# Designing a minibinder against bacterial Cu-Zn superoxide dismutase

The target was a bacterial Cu-Zn superoxide dismutase: MANLIWRWITRLGTVLLLMMTLACNQQPTPNAGTAQAILQGTSDPATVAGVVNFKETDAGLEIEANLTQAPDGIHGFHVHESGSCADEGNAAGGHYNPDNVKHGLLVRDGFANAHAGDLGNVEISQGRATYRATLPGLTLSNGDYPIAGRAVILHEKADDFGQPTGNAGGRIGCGTITPTT

The starting minibinder was: MKDYPRYFVIIYDRDPETGILTTILFEVPANEVDLPELSIDDPEVVERLEEKYGGNVQAVERA

All structures and outcomes described here were computed, and none was measured by experiment.

The first variant carried I24A, and its predicted binding was on par with that of the starting design. Ile24, on the binder's second strand, had rested against the target's Arg132, which the shorter alanine hardly reached. That side-chain contact apparently contributed little, and the substitution was not kept.

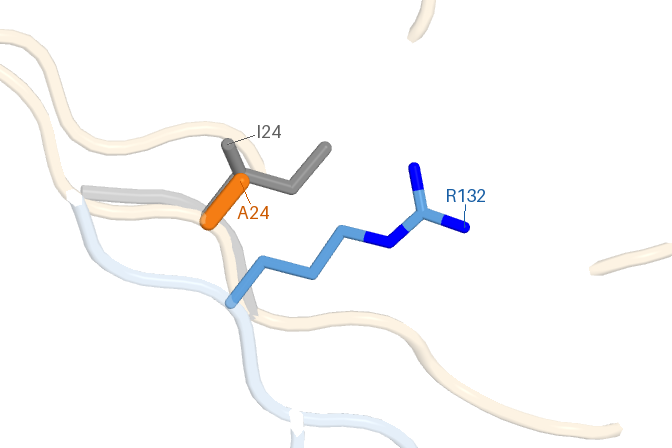
I24A beside target Arg132, with the old side chain in gray, the new one in orange and the target residue in blue. Only one of the repeated predictions is pictured each time, with dashes for its possible hydrogen bonds; the description keeps to bonds found in a majority of the models.

The Y12K form was predicted to perform better than the starting design. Tyr12, on the binder's first strand, had made no lasting contact, whereas lysine formed a salt bridge with the target's Glu123. The binder's Arg14 also gained a hydrogen bond to target Ser125. A flexible, positive side chain probably suited this acidic spot, and the variant became the best design so far.

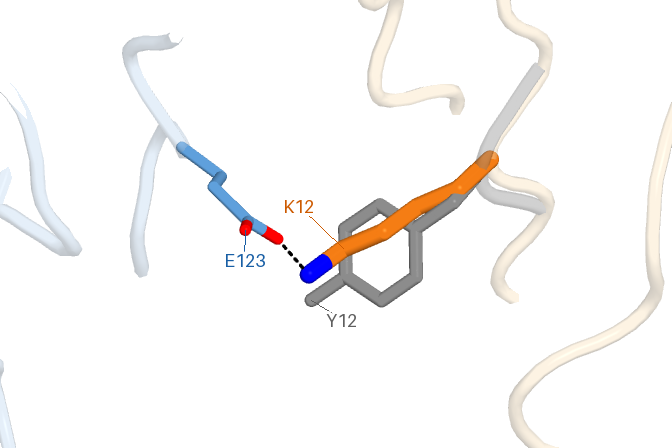
Y12K with target Glu123.

With E27W installed, the binder was expected to be equivalent to the best design so far. Glu27, on the second strand, had only grazed target Val107 and Pro136. Tryptophan hydrogen-bonded to the Val107 backbone and leaned on target Arg108. Elsewhere, binder Thr23 met target Tyr131, but binder Leu25 lost its backbone hydrogen bond to target Thr134. These changes may have canceled out, and Glu27 stayed.

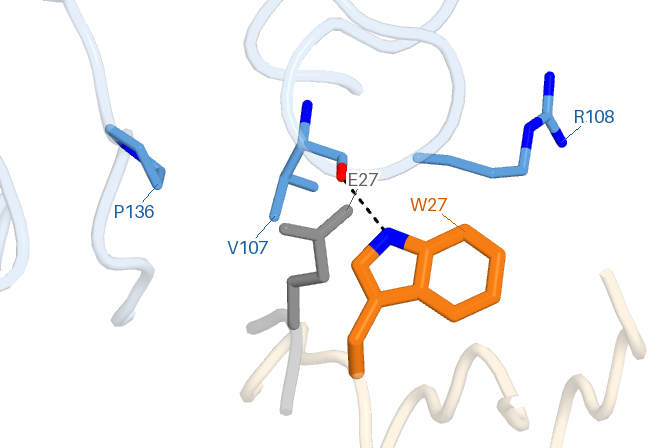
E27W with target Val107, Arg108 and Pro136.

With L25W, the modelled binder gripped the target far worse. Leu25, on the second strand, had nestled against target Leu105, Val107 and Tyr131 while its backbone paired with Arg132 and Thr134. The tryptophan variant could not be placed reliably on the target, perhaps because the ring was too large for this hydrophobic patch. It was dropped.

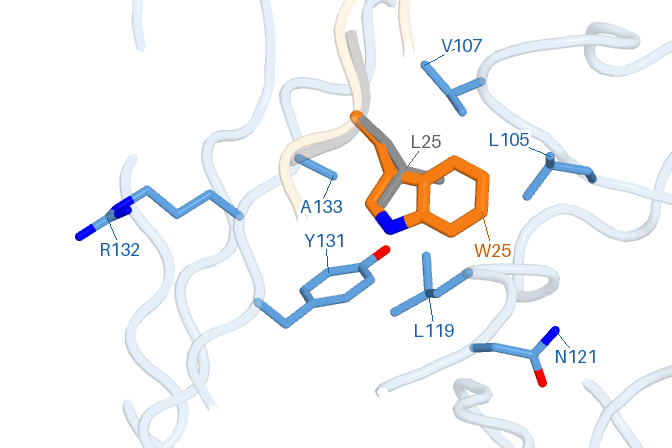
L25W with target residues including Leu105, Val107 and Tyr131.

According to the prediction, L25G made the binder far worse at holding the target. Again no dependable bound structure emerged, and leucine stayed. Glycine offers no side chain to cover the hydrophobic patch and tends to loosen a strand, either of which could have caused the decline.

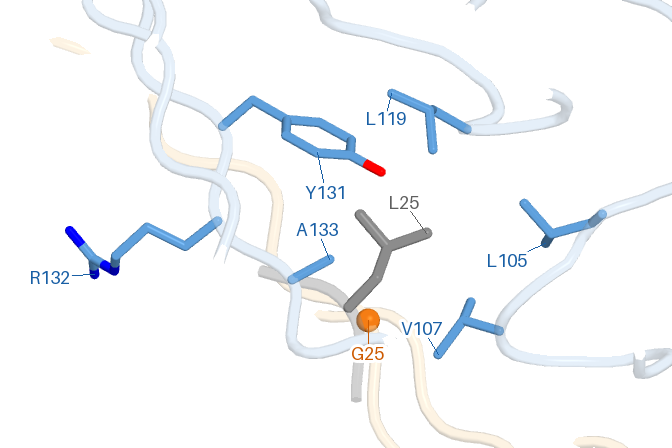
L25G with target residues including Leu105, Val107 and Tyr131.

E27I/A63V was likely an improvement on the best design so far. Isoleucine at binder position 27 settled against target Val107, which glutamate had only brushed. At the binder's tail, Val63 remained as marginal a neighbor of target Arg108 as alanine had been. The nonpolar pairing with Val107 was a plausible explanation, but neither substitution was tested alone. Both were carried forward.

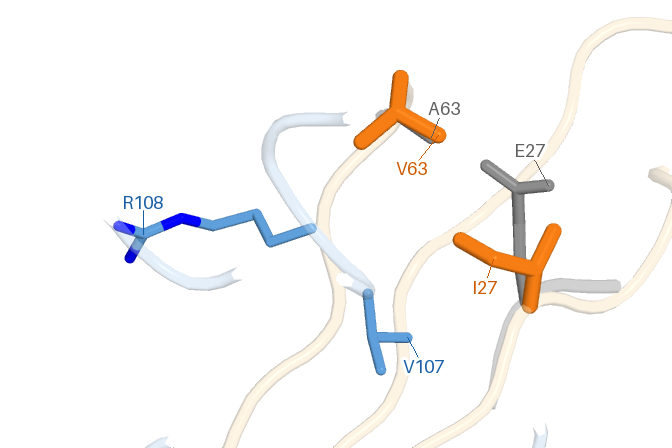
E27I/A63V with target Val107 and Arg108, the earlier binder overlaid on the new pose.

Next came the R14N variant, whose computed binding matched that of the best design so far. Arg14, on the binder's first strand, had hydrogen-bonded to target Ser125, while the shorter asparagine found no regular partner. That bond therefore seemed dispensable, although arginine was retained.

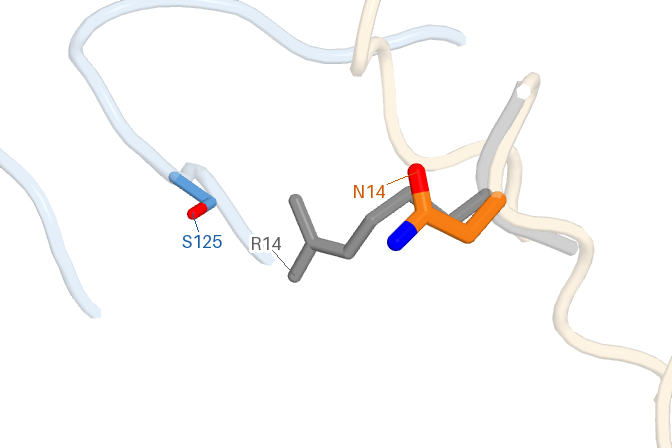
R14N with target Ser125.

Against the target, the V45S form was predicted to outperform the best design so far, and it took that place. Position 45 lay in the binder's helix, where neither valine nor the more polar serine kept any contact with the target. The contacts did not explain the gain.

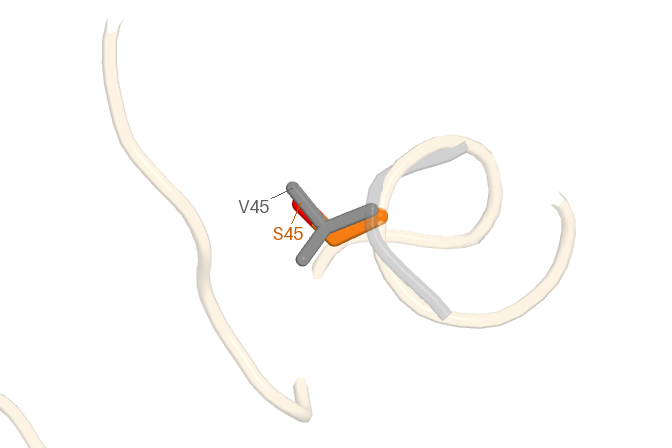
V45S, with no target residue near enough to be drawn.

With F8T in place, the binder was predicted to be about as good as the best design so far. Phe8, on the first strand, had lain across target Leu105, Val107 and Arg108. Threonine gave up Leu105, kept the others and hydrogen-bonded to the Val107 backbone. Binder Leu25 also gained contact with target Ala133 and a backbone bond to Thr134, and binder Ile27 reached target Pro136. These additions may have offset the missing ring, but the substitution was not adopted.

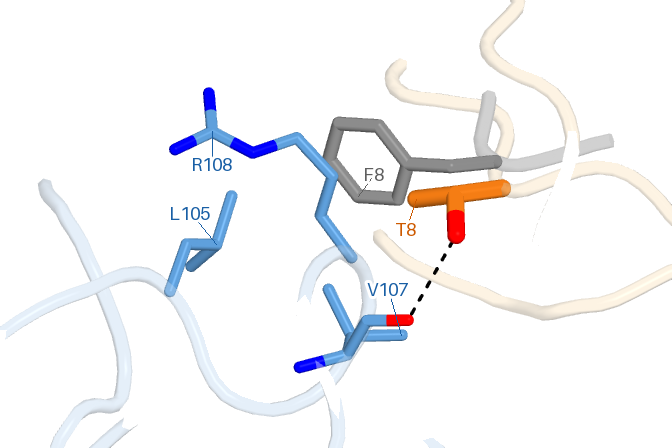
F8T with target Leu105, Val107 and Arg108.

With F8I, the binder's predicted grip was far weaker, and Phe8 stayed. Isoleucine still touched target Val107 and Arg108 but lost Leu105. Threonine had lost that contact without penalty, so the difference may have been that isoleucine had no hydroxyl to supply a compensating hydrogen bond.

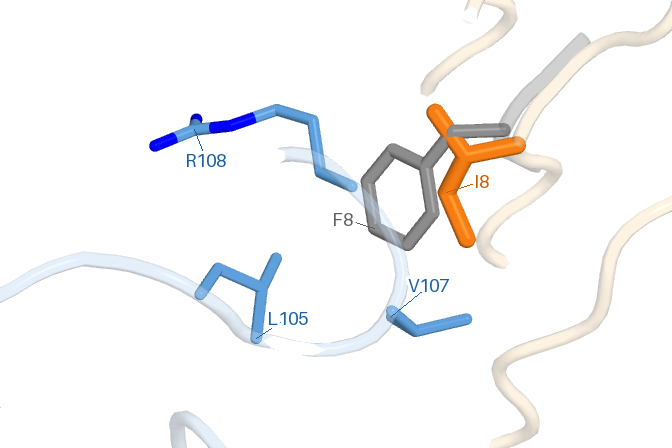
F8I with target Leu105, Val107 and Arg108.

By the calculation, L25Q left the binder far worse at holding the target, and it was discarded. Glutamine preserved the backbone hydrogen bond to target Arg132 but lost leucine's contacts with Leu105 and Tyr131. Together with the tryptophan and glycine results, this suggested that the patch needed a nonpolar side chain of moderate size.

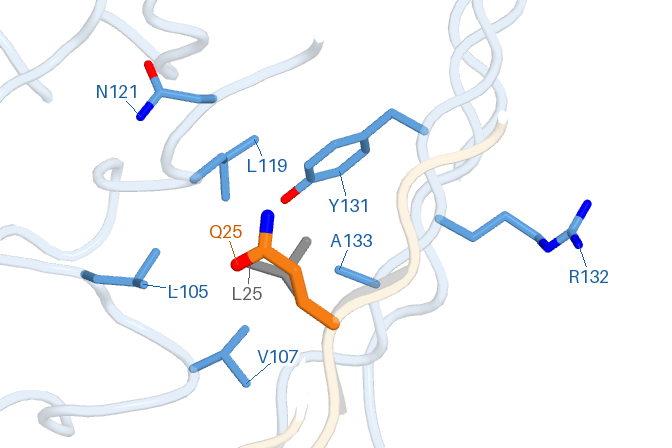
L25Q with target residues including Leu105, Tyr131 and Arg132.

L21W was likely a setback and was not kept. Leu21, on the binder's second strand, had sat against target Glu123. Tryptophan held on to the backbone pairing with target Thr130 but lost the Glu123 contact, and binder Arg14 let go of target Ser125. Since that bond had seemed dispensable, a poor fit of the bulky ring was the likelier cause.

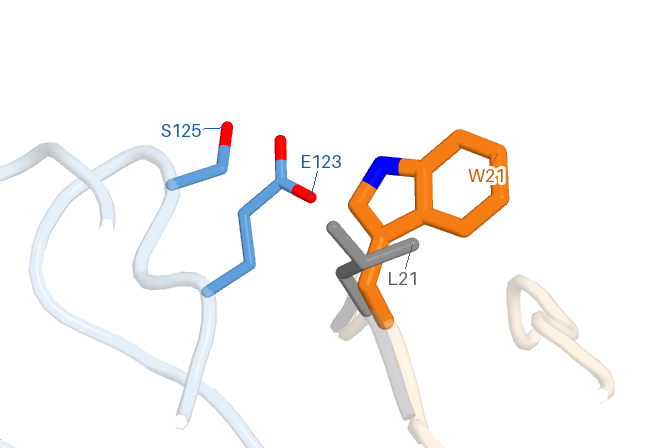
L21W with target Glu123 and Ser125.

For the T23W variant, predicted binding was far weaker than that of the best design so far. Position 23, in the middle of the binder's second strand, kept its backbone bonds to target Thr130 and Arg132. Tryptophan also pressed against target Glu123 and hydrogen-bonded to it, while binder Arg14 lost its bond to target Ser125. The ring may have crowded this region despite its added contacts, and Thr23 stayed.

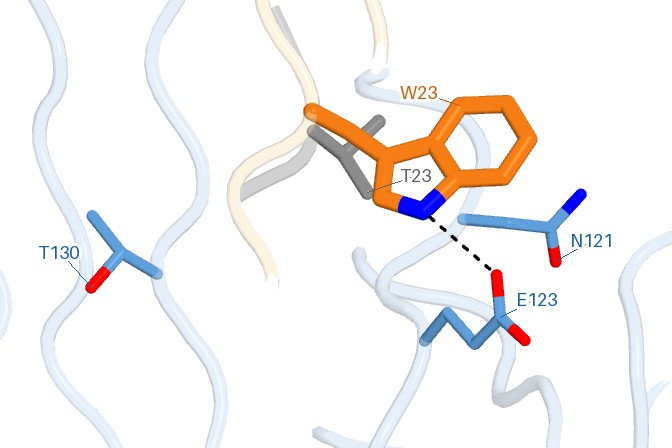
T23W with target Asn121, Glu123 and Thr130.

The F8Y/S45F form performed far worse in the prediction than the best design so far. Binder Tyr8 covered target Leu105, Val107 and Arg108 as phenylalanine had, Phe45 stayed clear of the target as serine had, and binder Leu25 gained a backbone bond to target Thr134. The contacts offered no explanation, and the loss could not be assigned to either substitution. Neither was kept.

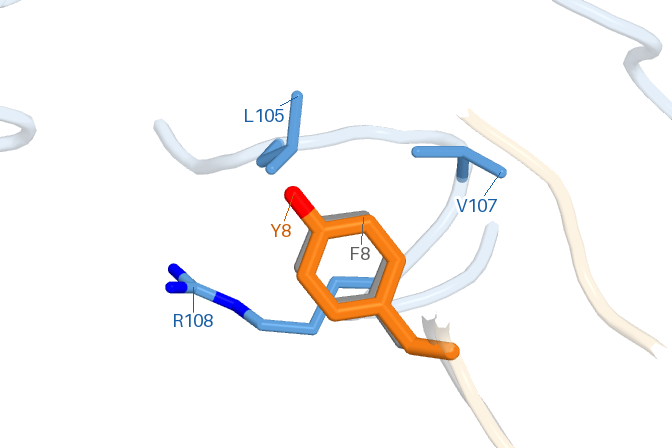
F8Y with target Leu105, Val107 and Arg108, the earlier binder overlaid on the new pose.

With E61R installed, the binder was expected to equal the best design so far. Glu61, on the third strand, had only skimmed target Arg108. Arginine formed a salt bridge with target Asp109 but also lay against Arg108, bringing positive charges together. Attraction and repulsion may have balanced. Binder Leu25 again gained its backbone bond to target Thr134, but Glu61 was retained.

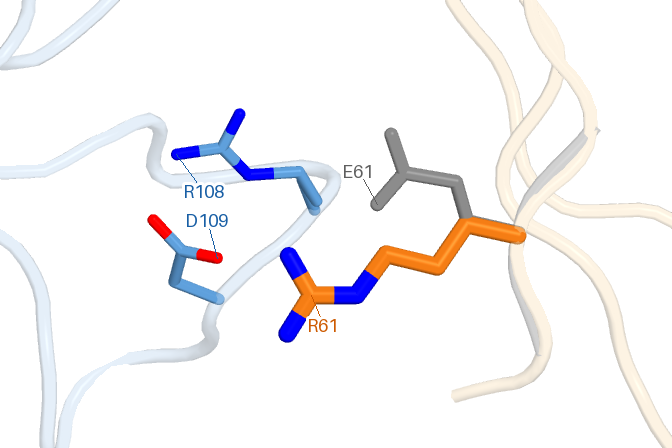
E61R with target Arg108 and Asp109.

With F8V, the modelled binder gripped the target less well, so Phe8 stayed. Valine touched target Val107 and Arg108 but missed Leu105. Binder Thr23 gained contact with target Tyr131, and binder Leu25 bonded to the target's Thr134 backbone. Valine is close to threonine in shape, which supported the idea that threonine's hydroxyl had compensated for the lost ring.

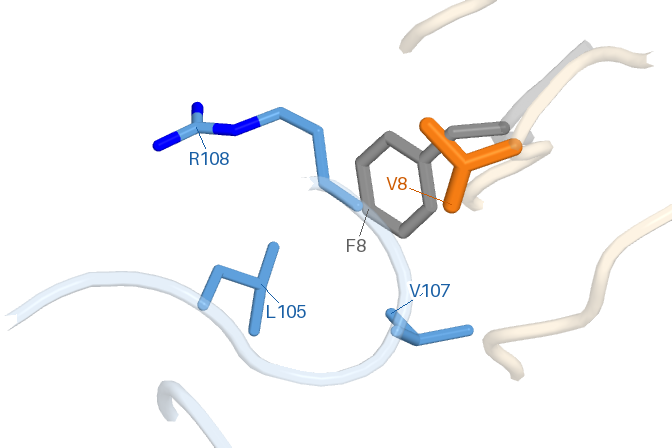
F8V with target Leu105, Val107 and Arg108.

According to the prediction, I24T made the binder better at holding the target, and it was kept. Threonine maintained the contact with target Arg132 that alanine had nearly lost, and the binder's neighboring Leu25 gained its backbone bond to target Thr134. That bond had also appeared in weaker variants, so it was no guarantee of improvement. Threonine may have helped by keeping a branched, strand-favoring shape while being more polar beside the charged arginine.

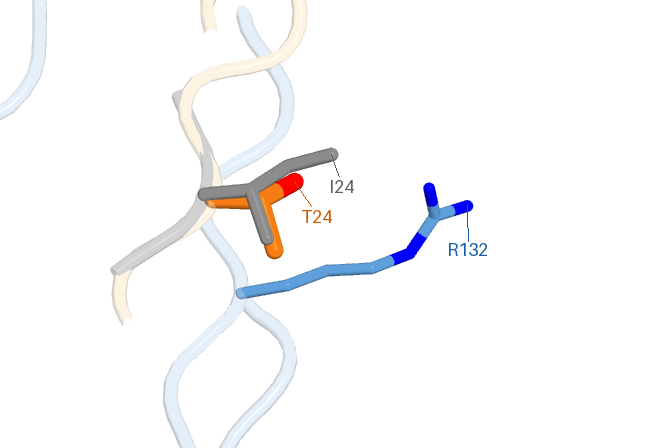
I24T with target Arg132.

The best design overall combined Y12K/I24T/E27I/V45S/A63V and was predicted to bind far better than the start, with a confidently modelled interface. Its sequence was: MKDYPRYFVIIKDRDPETGILTTTLFIVPANEVDLPELSIDDPESVERLEEKYGGNVQAVERV

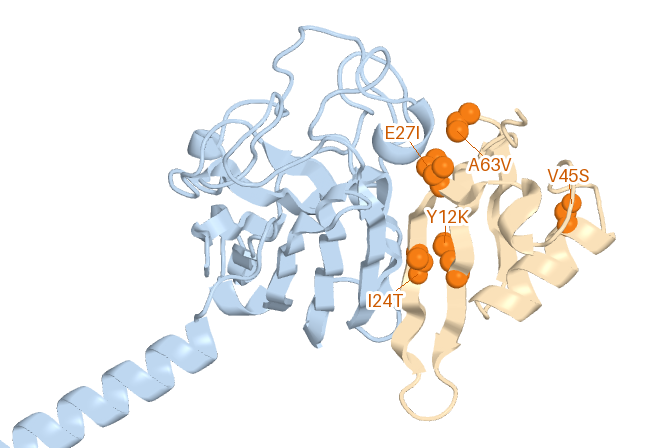
The final complex, with the target in pale blue, the binder in pale orange and the side chains that differ from the start as orange spheres.

The predictions favored a binder whose second strand paired with the target's strand, using the backbones of Leu21, Thr23 and Leu25 to bond with target Thr130, Arg132 and Thr134. Beside this pairing, the target's patch of Leu105, Val107 and Tyr131 was best served by leucine at binder position 25 and phenylalanine at position 8, where threonine was a comparable alternative. Isoleucine at 27 extended that cover, though its benefit was seen only together with Val63. The predictions also favored a positive lysine at 12 opposite target Glu123, a small polar threonine at 24 beside target Arg132 and, for unexplained reasons, serine at 45.

They disfavored tryptophan at binder positions 21, 23 and 25, glycine or glutamine at 25, isoleucine or valine at 8, and the F8Y/S45F pair. Extra contacts alone were an unreliable guide to predicted binding, which seemed to depend more on matching each side chain's size and polarity to its site.